Mutating a minibinder against a Paenibacillus ABC transporter substrate-binding protein

The target is an ABC transporter substrate-binding protein from Paenibacillus, possibly a single domain of it.

Target sequence: MADYEKEAAEAREKIKQAIGNETVMFLRLSDKEVRYYSKRNYEVLYDDLGLQPPDSIPDPSDSMKVISLEVLPSINPDHIFFLTEDSAVSSEIQNSQLWKNLKAVKNNHVYMLDYGLWFQGPGGPIGQSKIIEETLKISSLIFAK

Starting binder: SKEELSEFDPETIEKLRKAVKNKDEEEAMKIIRDTLKKGGYSNDAINMMMMIFSILLNKEINQ

Predicted starting complex, target first:
């Protein structure tokens, strides 16, 4: 019931308006490996904010999984969030023809995160509510004309 | 307005609105990230906020 439920519901609605049922995948790129992060690592985004994971990935419910770059086309997410700590590794993968042909890449739905992986939210639901609320307030100010 | 964060002052909001109007997604994201760093948000908080902003901003710019 708390303020968190209200803020999460508002954010979920705006995300739904923005991307509908499009799928979202979270990756880490390192040394010719692609690490797929399960919804457990991003529970707020998937469960509370309504992001849809890709259908074709084995259920890695409790952990990160290592996959080959060649598997990405069969997953074919609509949106990719990725993290790398090594820009040279990121550039090598992003220059590959396989990466460039991904639907998310062609549609410019790839978002690079420059900081460490977020496996645990900032202080659980209460901290996450404040972050969601502030994000919604800022977006409202920016998009208001 | 009380919905305005102290780090996102009117000048910063106007710069962001201009970047959005010009469809400059990279500039908008850069301004947002730099402003959040000034506000002392943790890296984890910045990452989460930037993930949500990325979705909403992409929709706004490409509508």
């Amino acid at each position: 019931m708390a303020d968190y439920e209200k803020e999460a519901a508002e954010a979920r609605e705006k995300i739904k308006q923005a991307i509908g049922n499009e799928t979202v995948m979270f990756l880490r790129l390192s040394d010719k490996e692609v690490r797929y992060y399960s919804k457990r690592n991003y529970e707020v985004l998937y469960d509370d904010l309504g992001l849809q994971p890709p259908d074709s990935i084995p259920d890695p419910s409790d952990s990160m999984k290592v996959i080959s770059l060649e598997v990405l086309p069969s997953i074919n997410p609509d949106h990719i969030f990725f993290l790398t700590e090594d820009s040279a590794v990121s550039s090598e993968i992003q220059n590959s023809q396989l990466w460039k042909n991904l639907k998310a890449v062609k549609n410019n739905h790839v978002y690079m995160l420059d900081y460490g992986l977020w496996f645990q939210g900032p202080g659980g639901p209460i901290g996450q509510s404040k972050i969601i609320e502030e994000t919604l307030k800022i977006s409202s100010l920016i998009f208001a004309k | 307005s009380k919905e305005e964060l102290s780090e996102f002052d009117p000048e910063t909001i106007e710069k962001l609105r201009k970047a959005v109007k010009n469809k400059d997604e990279e500039e908008a994201m850069k301004i947002i990230r730099d402003t959040l760093k000034k506000g002392g948000y943790s890296n984890d908080a910045i990452n989460m906020m930037m993930m949500i902003f990325s979705i909403l901003l992409n929709k706004e710019i490409n509508q």

All structures and outcomes described here are computed predictions that have not been checked by experiment.

The first variant, Ile55→Glu in the binder's third helix, is strongly disfavored by the calculation. Ile55 rests against the target's Ile19, Leu51 and Phe81, and with glutamate there the binder has no reliable predicted placement. A carboxylate among these nonpolar side chains would probably give up its water without finding a compensating partner.

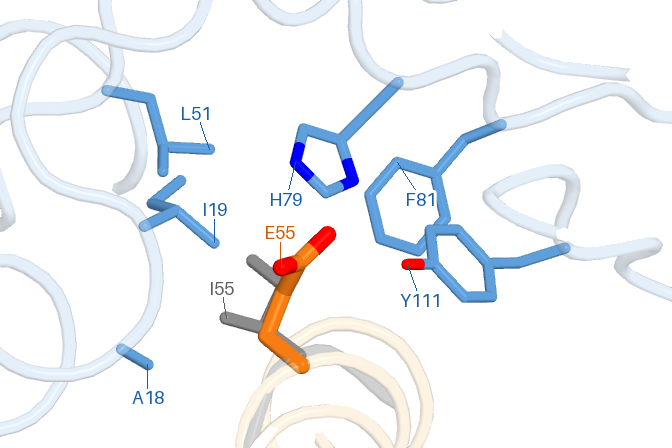
Ile55→Glu laid onto the baseline pose near target Ile19, Leu51 and Phe81, with the old side chain gray, the new one orange and target residues blue. The close-ups each come from a single predicted structure, whose polar contacts are dashed; a bond that most other predictions lack is treated as absent in the text.

Ile55→Ser also brings a large predicted loss, and again the model cannot place the binder with confidence. Serine is uncharged, so charge cannot be the whole problem at this position. The hydrophobic patch on the target seems to need nonpolar bulk to cover it.

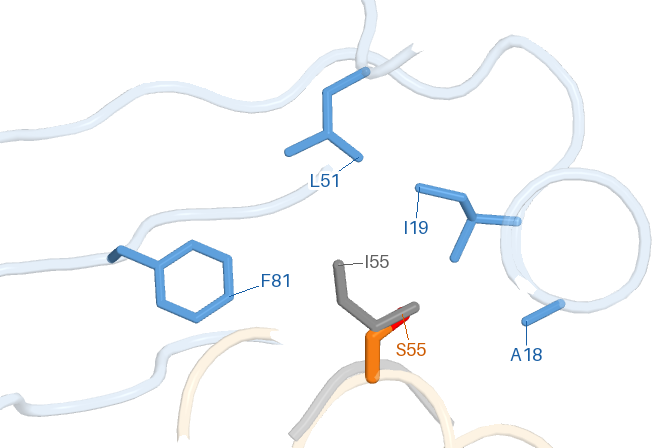
Ile55→Ser laid onto the baseline pose near target Ala18, Ile19, Leu51 and Phe81.

Leu16→His and Leu57→Phe, made together, are heavily disfavored. The two leucines, in the first and third helices, lie against the target's Ile142 and Phe143 respectively, and the variant has no dependable pose. Histidine adds polarity and phenylalanine adds bulk at this nonpolar surface, but their effects cannot be separated.

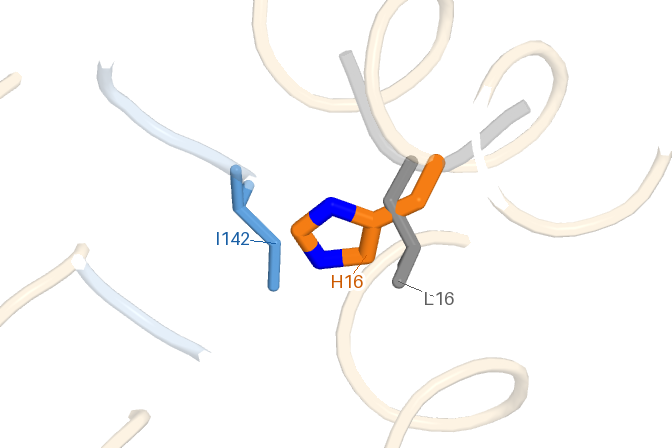
Leu16→His laid onto the baseline pose beside target Ile142.

Ala45→Glu with Met51→Val, both in the third helix, gives a predicted gain and becomes the baseline. Glu45 touches the target's Ile131, as alanine did. Val51 keeps methionine's contacts with target Phe26, Leu45, Phe81 and Leu113, giving up Tyr42. Elsewhere, binder Arg33 gains a hydrogen bond to the backbone of target Met112. Compact valine may fit this hydrophobic pocket with less loss of flexibility, although either mutation could be responsible.

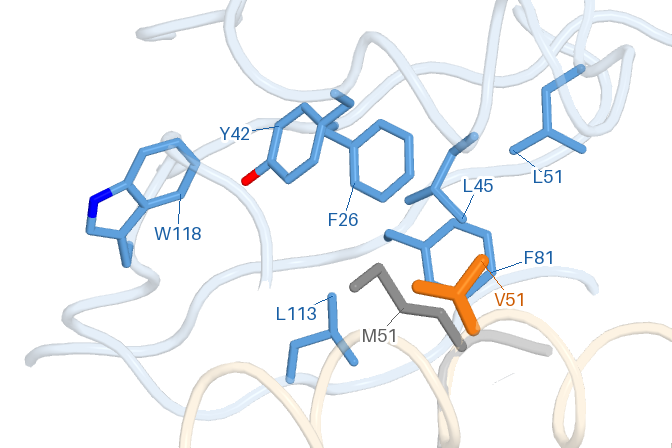
Met51→Val among target Phe26, Tyr42, Leu45, Phe81 and Leu113.

The calculation favors Glu4→Leu, in the binder's N-terminal loop, and it is carried forward. Glu4 sat close to the target's Glu134, pairing two negative charges, whereas leucine packs against Glu134 and Ile138. Binder Val51 also picks up target Trp118. Replacing repulsion with nonpolar contact plausibly outweighs the losses, which include the salt bridge from binder Arg33 to target Asp114 and the hydrogen bond from binder Tyr41 to target Glu134.

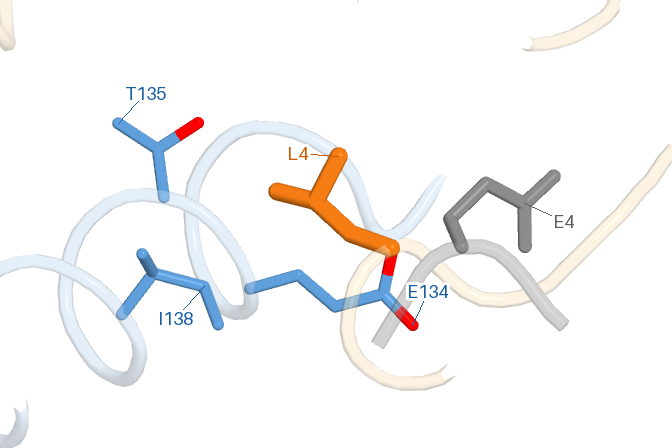
Glu4→Leu beside target Glu134, Thr135 and Ile138.

Glu60→Leu, near the end of the third helix, is a predicted loss. Both side chains touch the target's Phe143, so leucine finds no new partner, while binder Ile55 loses contact with target Ile15. Leucine might seem the natural neighbor for an aromatic ring, but this position may be exposed enough to prefer a charged group.

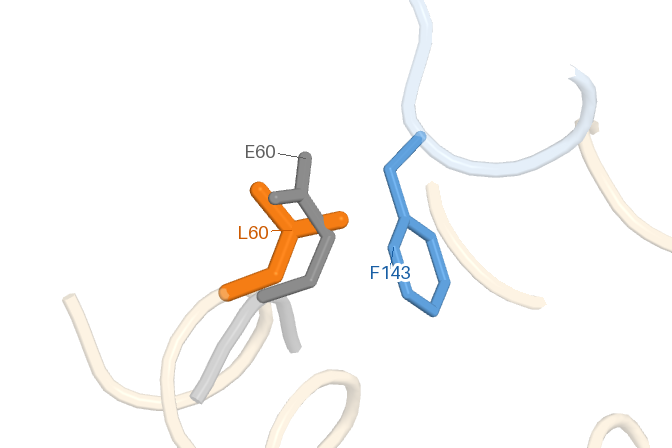
Glu60→Leu beside target Phe143.

Leu16→Phe is disfavored. The ring keeps leucine's contact with target Ile142 and extends to Phe143, but other contacts shift: binder Arg17 comes away from target Ile142, and binder Leu4 from target Glu134. A ring may be too bulky here, which would also fit the earlier variant containing His16.

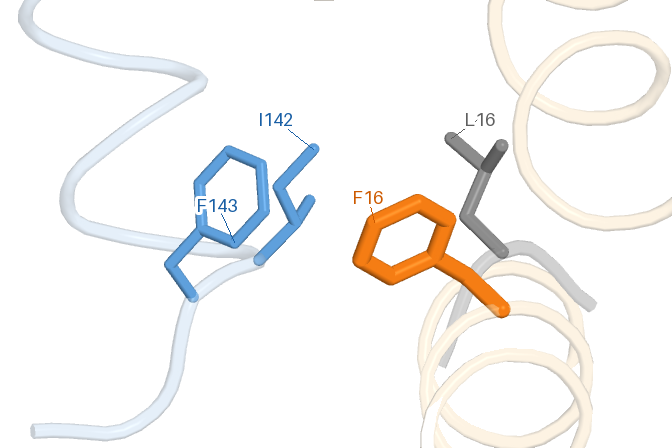
Leu16→Phe against target Ile142 and Phe143.

Glu3→Met leaves the prediction essentially unchanged, and the baseline stays. Like its neighbor in the N-terminal loop, Glu3 lies near the negative charge of target Glu134, but methionine only grazes that residue. The comparison suggests that removing a like charge is not enough, and that Leu4 owes much of its advantage to packing.

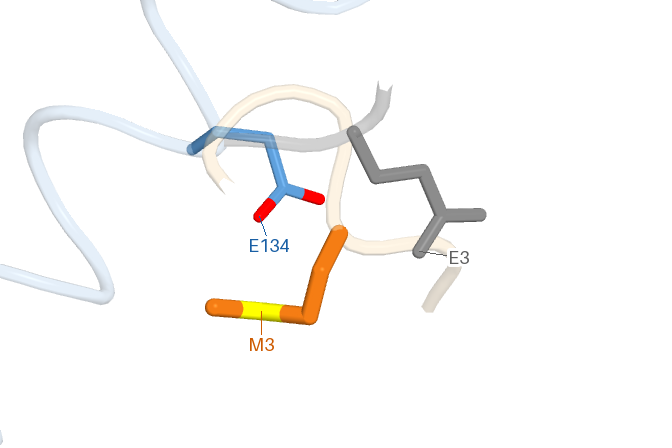
Glu3→Met near target Glu134.

With Arg17→Leu, in the first helix, the calculation returns a loss. Arginine both leans on target Ile142 and hydrogen-bonds to the backbone of Leu141. Leucine preserves the packing but has no side-chain donor, and binder Ile13 also loses contact with target Leu141. The hydrogen bond probably helps hold this helix in place.

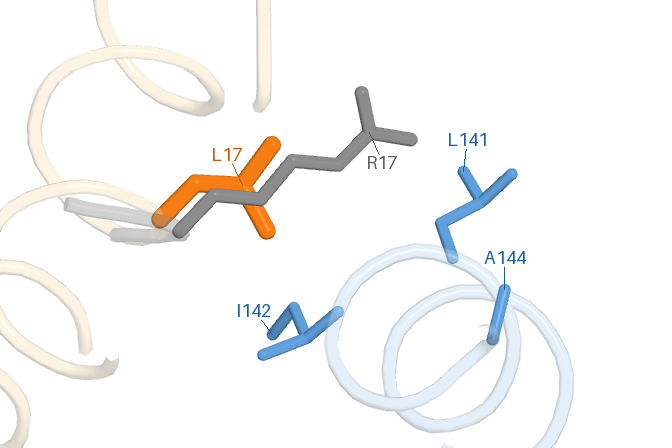
Arg17→Leu near target Leu141, Ile142 and Ala144.

Ile55→Val is disfavored, though less severely than glutamate or serine. In the baseline, isoleucine packs against target Ile15, Ile19 and Phe81, while valine only brushes Ala18, Ile19 and Phe81. Binder Asn47 and Val51 also lose target Trp118. Together, the substitutions suggest that position 55 needs both hydrophobicity and reach, with even one missing carbon carrying a cost.

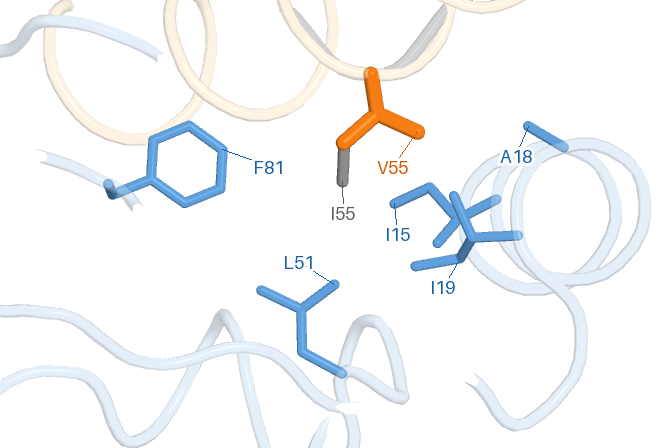
Ile55→Val among target Ile15, Ala18, Ile19, Leu51 and Phe81.

Combining Glu45→Ile and Lys59→Ile in the third helix produces a large predicted loss. The new side chains keep the old partners, target Ile131 and Ala18 respectively, but binder Leu4 and Leu5 both lose target Ile138. Two charged, helix-friendly residues have become β-branched hydrophobic ones, which may suit the helix and its exposed surface poorly. Neither mutation can be blamed individually.

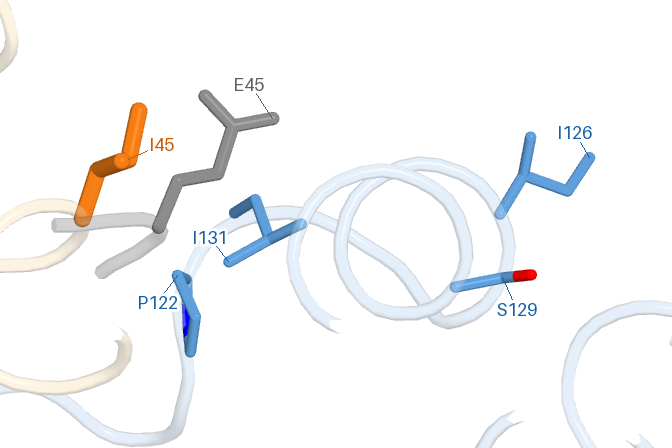
Glu45→Ile near target Pro122, Ile126, Ser129 and Ile131.

Phe53→Gly is strongly disfavored. From the middle of the third helix, the ring covers target Thr135, Ile138 and Ser139, whereas glycine makes only a glancing contact with Thr135. Binder Leu5 and Met49 also lose target Ile138 and Ile131, respectively. Removing the ring likely leaves a gap, and glycine's flexibility may weaken the helix as well.

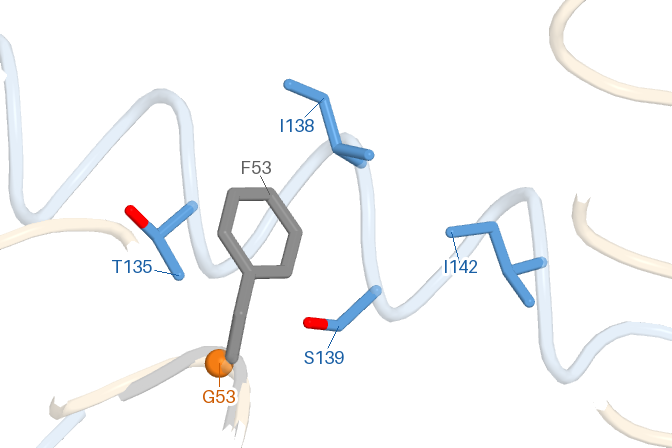
Phe53→Gly opposite target Thr135, Ile138, Ser139 and Ile142.

A predicted loss follows from Phe8→Ile, in the N-terminal loop. Either residue packs against target Ile138, though farther away binder Asn43 loses target Leu117 and binder Val51 loses target Trp118. The broad ring may fill this space better, but the local contacts do not settle the reason.

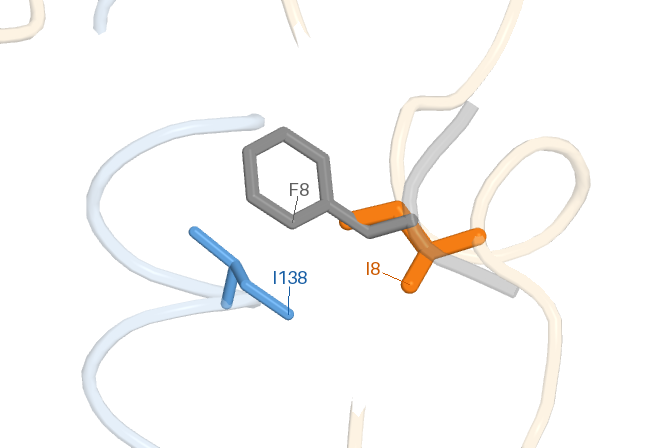
Phe8→Ile against target Ile138.

The calculation disfavors Ser54→Met, in the third helix. Serine sits against target Phe81 and Tyr111, and methionine keeps both while adding Leu113. Extra contact therefore does not guarantee a better design. These target residues belong to β-strands, which may leave little room for a long side chain.

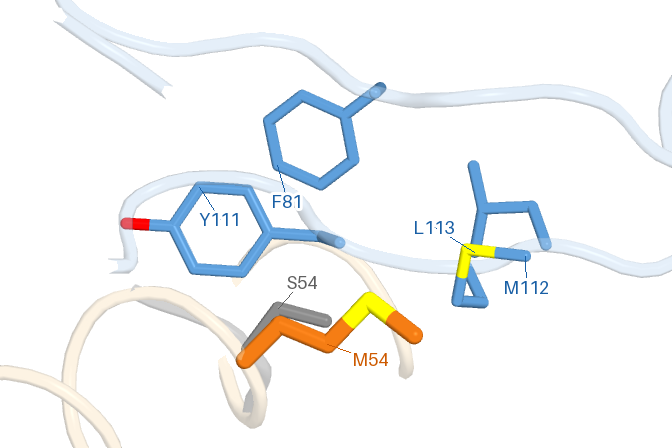
Ser54→Met beside target Phe81, Tyr111, Met112 and Leu113.

Arg17→Glu comes out as a predicted loss. Glutamate cannot donate arginine's hydrogen bond to the target's Leu141 backbone, and it scarcely reaches Leu141 or Ile142. Since leucine was also disfavored, neither packing nor polarity alone appears sufficient. Arginine offers a long aliphatic stem with a hydrogen-bond donor at its tip.

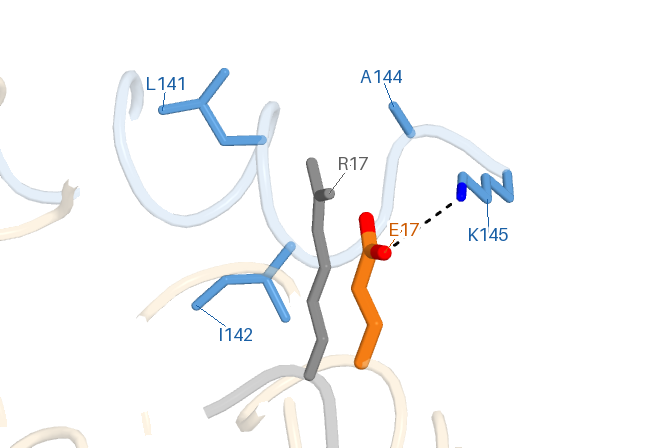
Arg17→Glu near target Leu141, Ile142, Ala144 and Lys145.

Leu56→His, in the third helix, is disfavored. Histidine retains leucine's contacts with target Lys14 and Phe143, adds Ile15, and hydrogen-bonds to the Lys14 backbone. One possible explanation is that the new bond does not repay the cost of moving a polar ring out of water into mostly nonpolar surroundings.

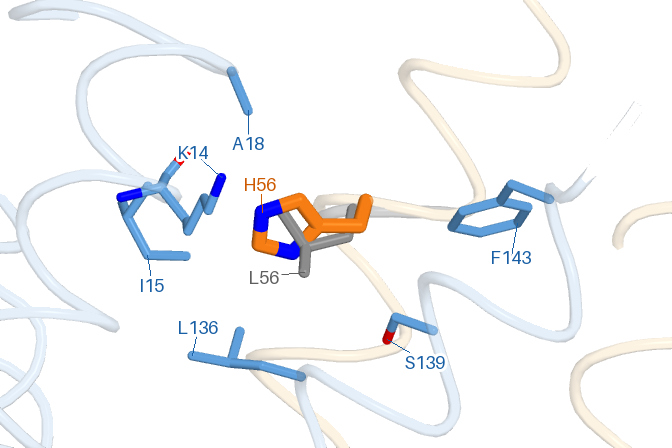
Leu56→His among target Lys14, Ile15, Ala18 and Phe143.

For Glu25→Asn, in the second helix, the prediction is a loss. Glutamate lightly touches target Asn108 and Tyr111, and the shorter asparagine makes no consistent contact with the target. Such a small change at the interface explains little, and asparagine's lower helix propensity may contribute.

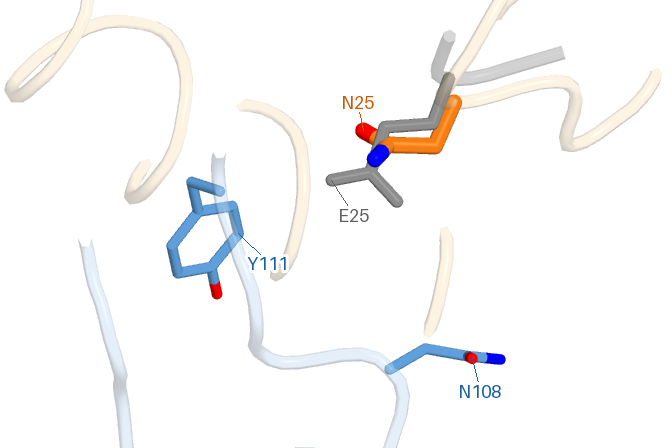
Glu25→Asn near target Asn108 and Tyr111.

Met49→Val, in the third helix, is favored by the calculation and joins the baseline. Valine packs against target Ile131 just as methionine did, and the new contacts appear elsewhere. The backbone of binder Leu5 hydrogen-bonds to target Glu134, binder Arg17 bonds to the backbone of target Ala144, and binder Met50 reaches target Leu113. The smaller side chain may let the binder settle more snugly.

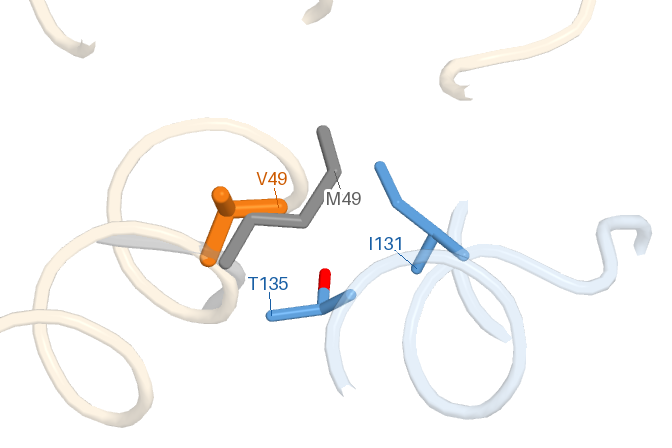
Met49→Val beside target Ile131 and Thr135.

Asp44→Gln, at the start of the third helix, yields a predicted loss. Aspartate lies against target Phe119 and Ile126 and hydrogen-bonds to the backbone of Gln120. Glutamine trades all of these for contact with Pro122, and the recently gained contacts of binder Arg17 and Met50 disappear. The short carboxylate seems well placed to accept a backbone hydrogen bond from this target loop.

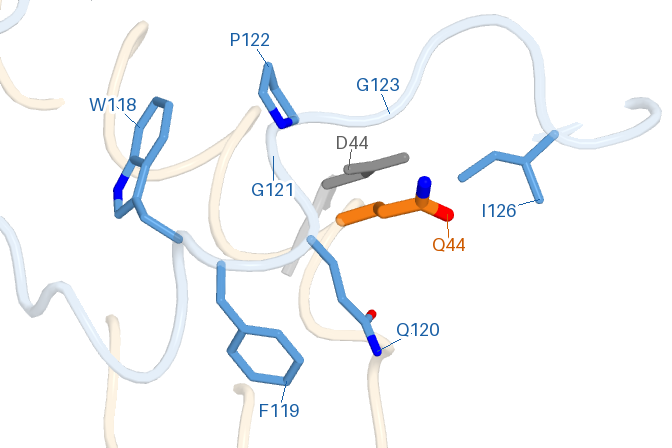
Asp44→Gln beside target Phe119, Gln120, Pro122 and Ile126.

The best design overall carries Glu4→Leu, Ala45→Glu, Met49→Val and Met51→Val. It represents a large predicted gain over the starting binder, and its interface is modelled with confidence.

Final binder: SKELLSEFDPETIEKLRKAVKNKDEEEAMKIIRDTLKKGGYSNDEINMVMVIFSILLNKEINQ

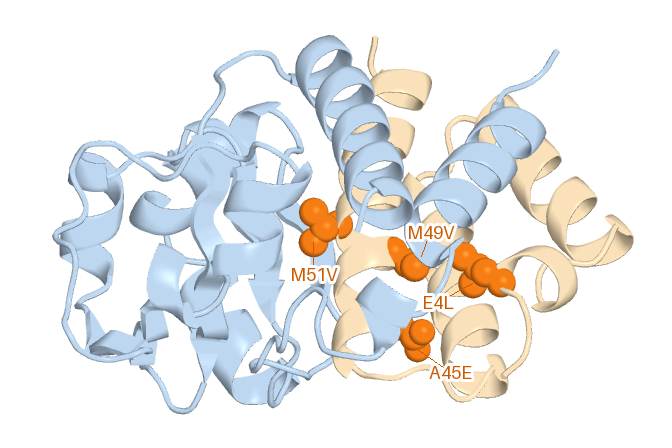
The final complex, with the target pale blue, the binder pale orange and the side chains that differ from the start shown as orange spheres.

Against this target, the predictions favor a hydrophobic third helix with carefully sized side chains. Binder position 55 does best with isoleucine against target Ile15, Ile19 and Phe81, position 53 with a large ring over target Thr135, Ile138 and Ser139, and position 56 with leucine beside target Lys14 and Phe143. Smaller residues suit the positions in between: valine at 49 and serine at 54. Valine also fills the target's Phe26 and Phe81 pocket from position 51, though it was introduced only together with Glu45.

Along the target's C-terminal helix, the calculation prefers nonpolar packing from binder Leu4 and Phe8 on target Ile138, and from binder Leu16 on target Ile142. The favored polar anchors reach the target's backbone, with binder Arg17 bonding to Leu141, Ala144 and Lys145, and binder Asp44 to Gln120.

The predictions argue against polar or undersized residues at binder position 55, glycine at 53, extra bulk at 16 or 54, and a negative charge at 4. They also discourage swapping charged residues for hydrophobic ones that reach no new partner, as at position 60 or at 45 and 59 together.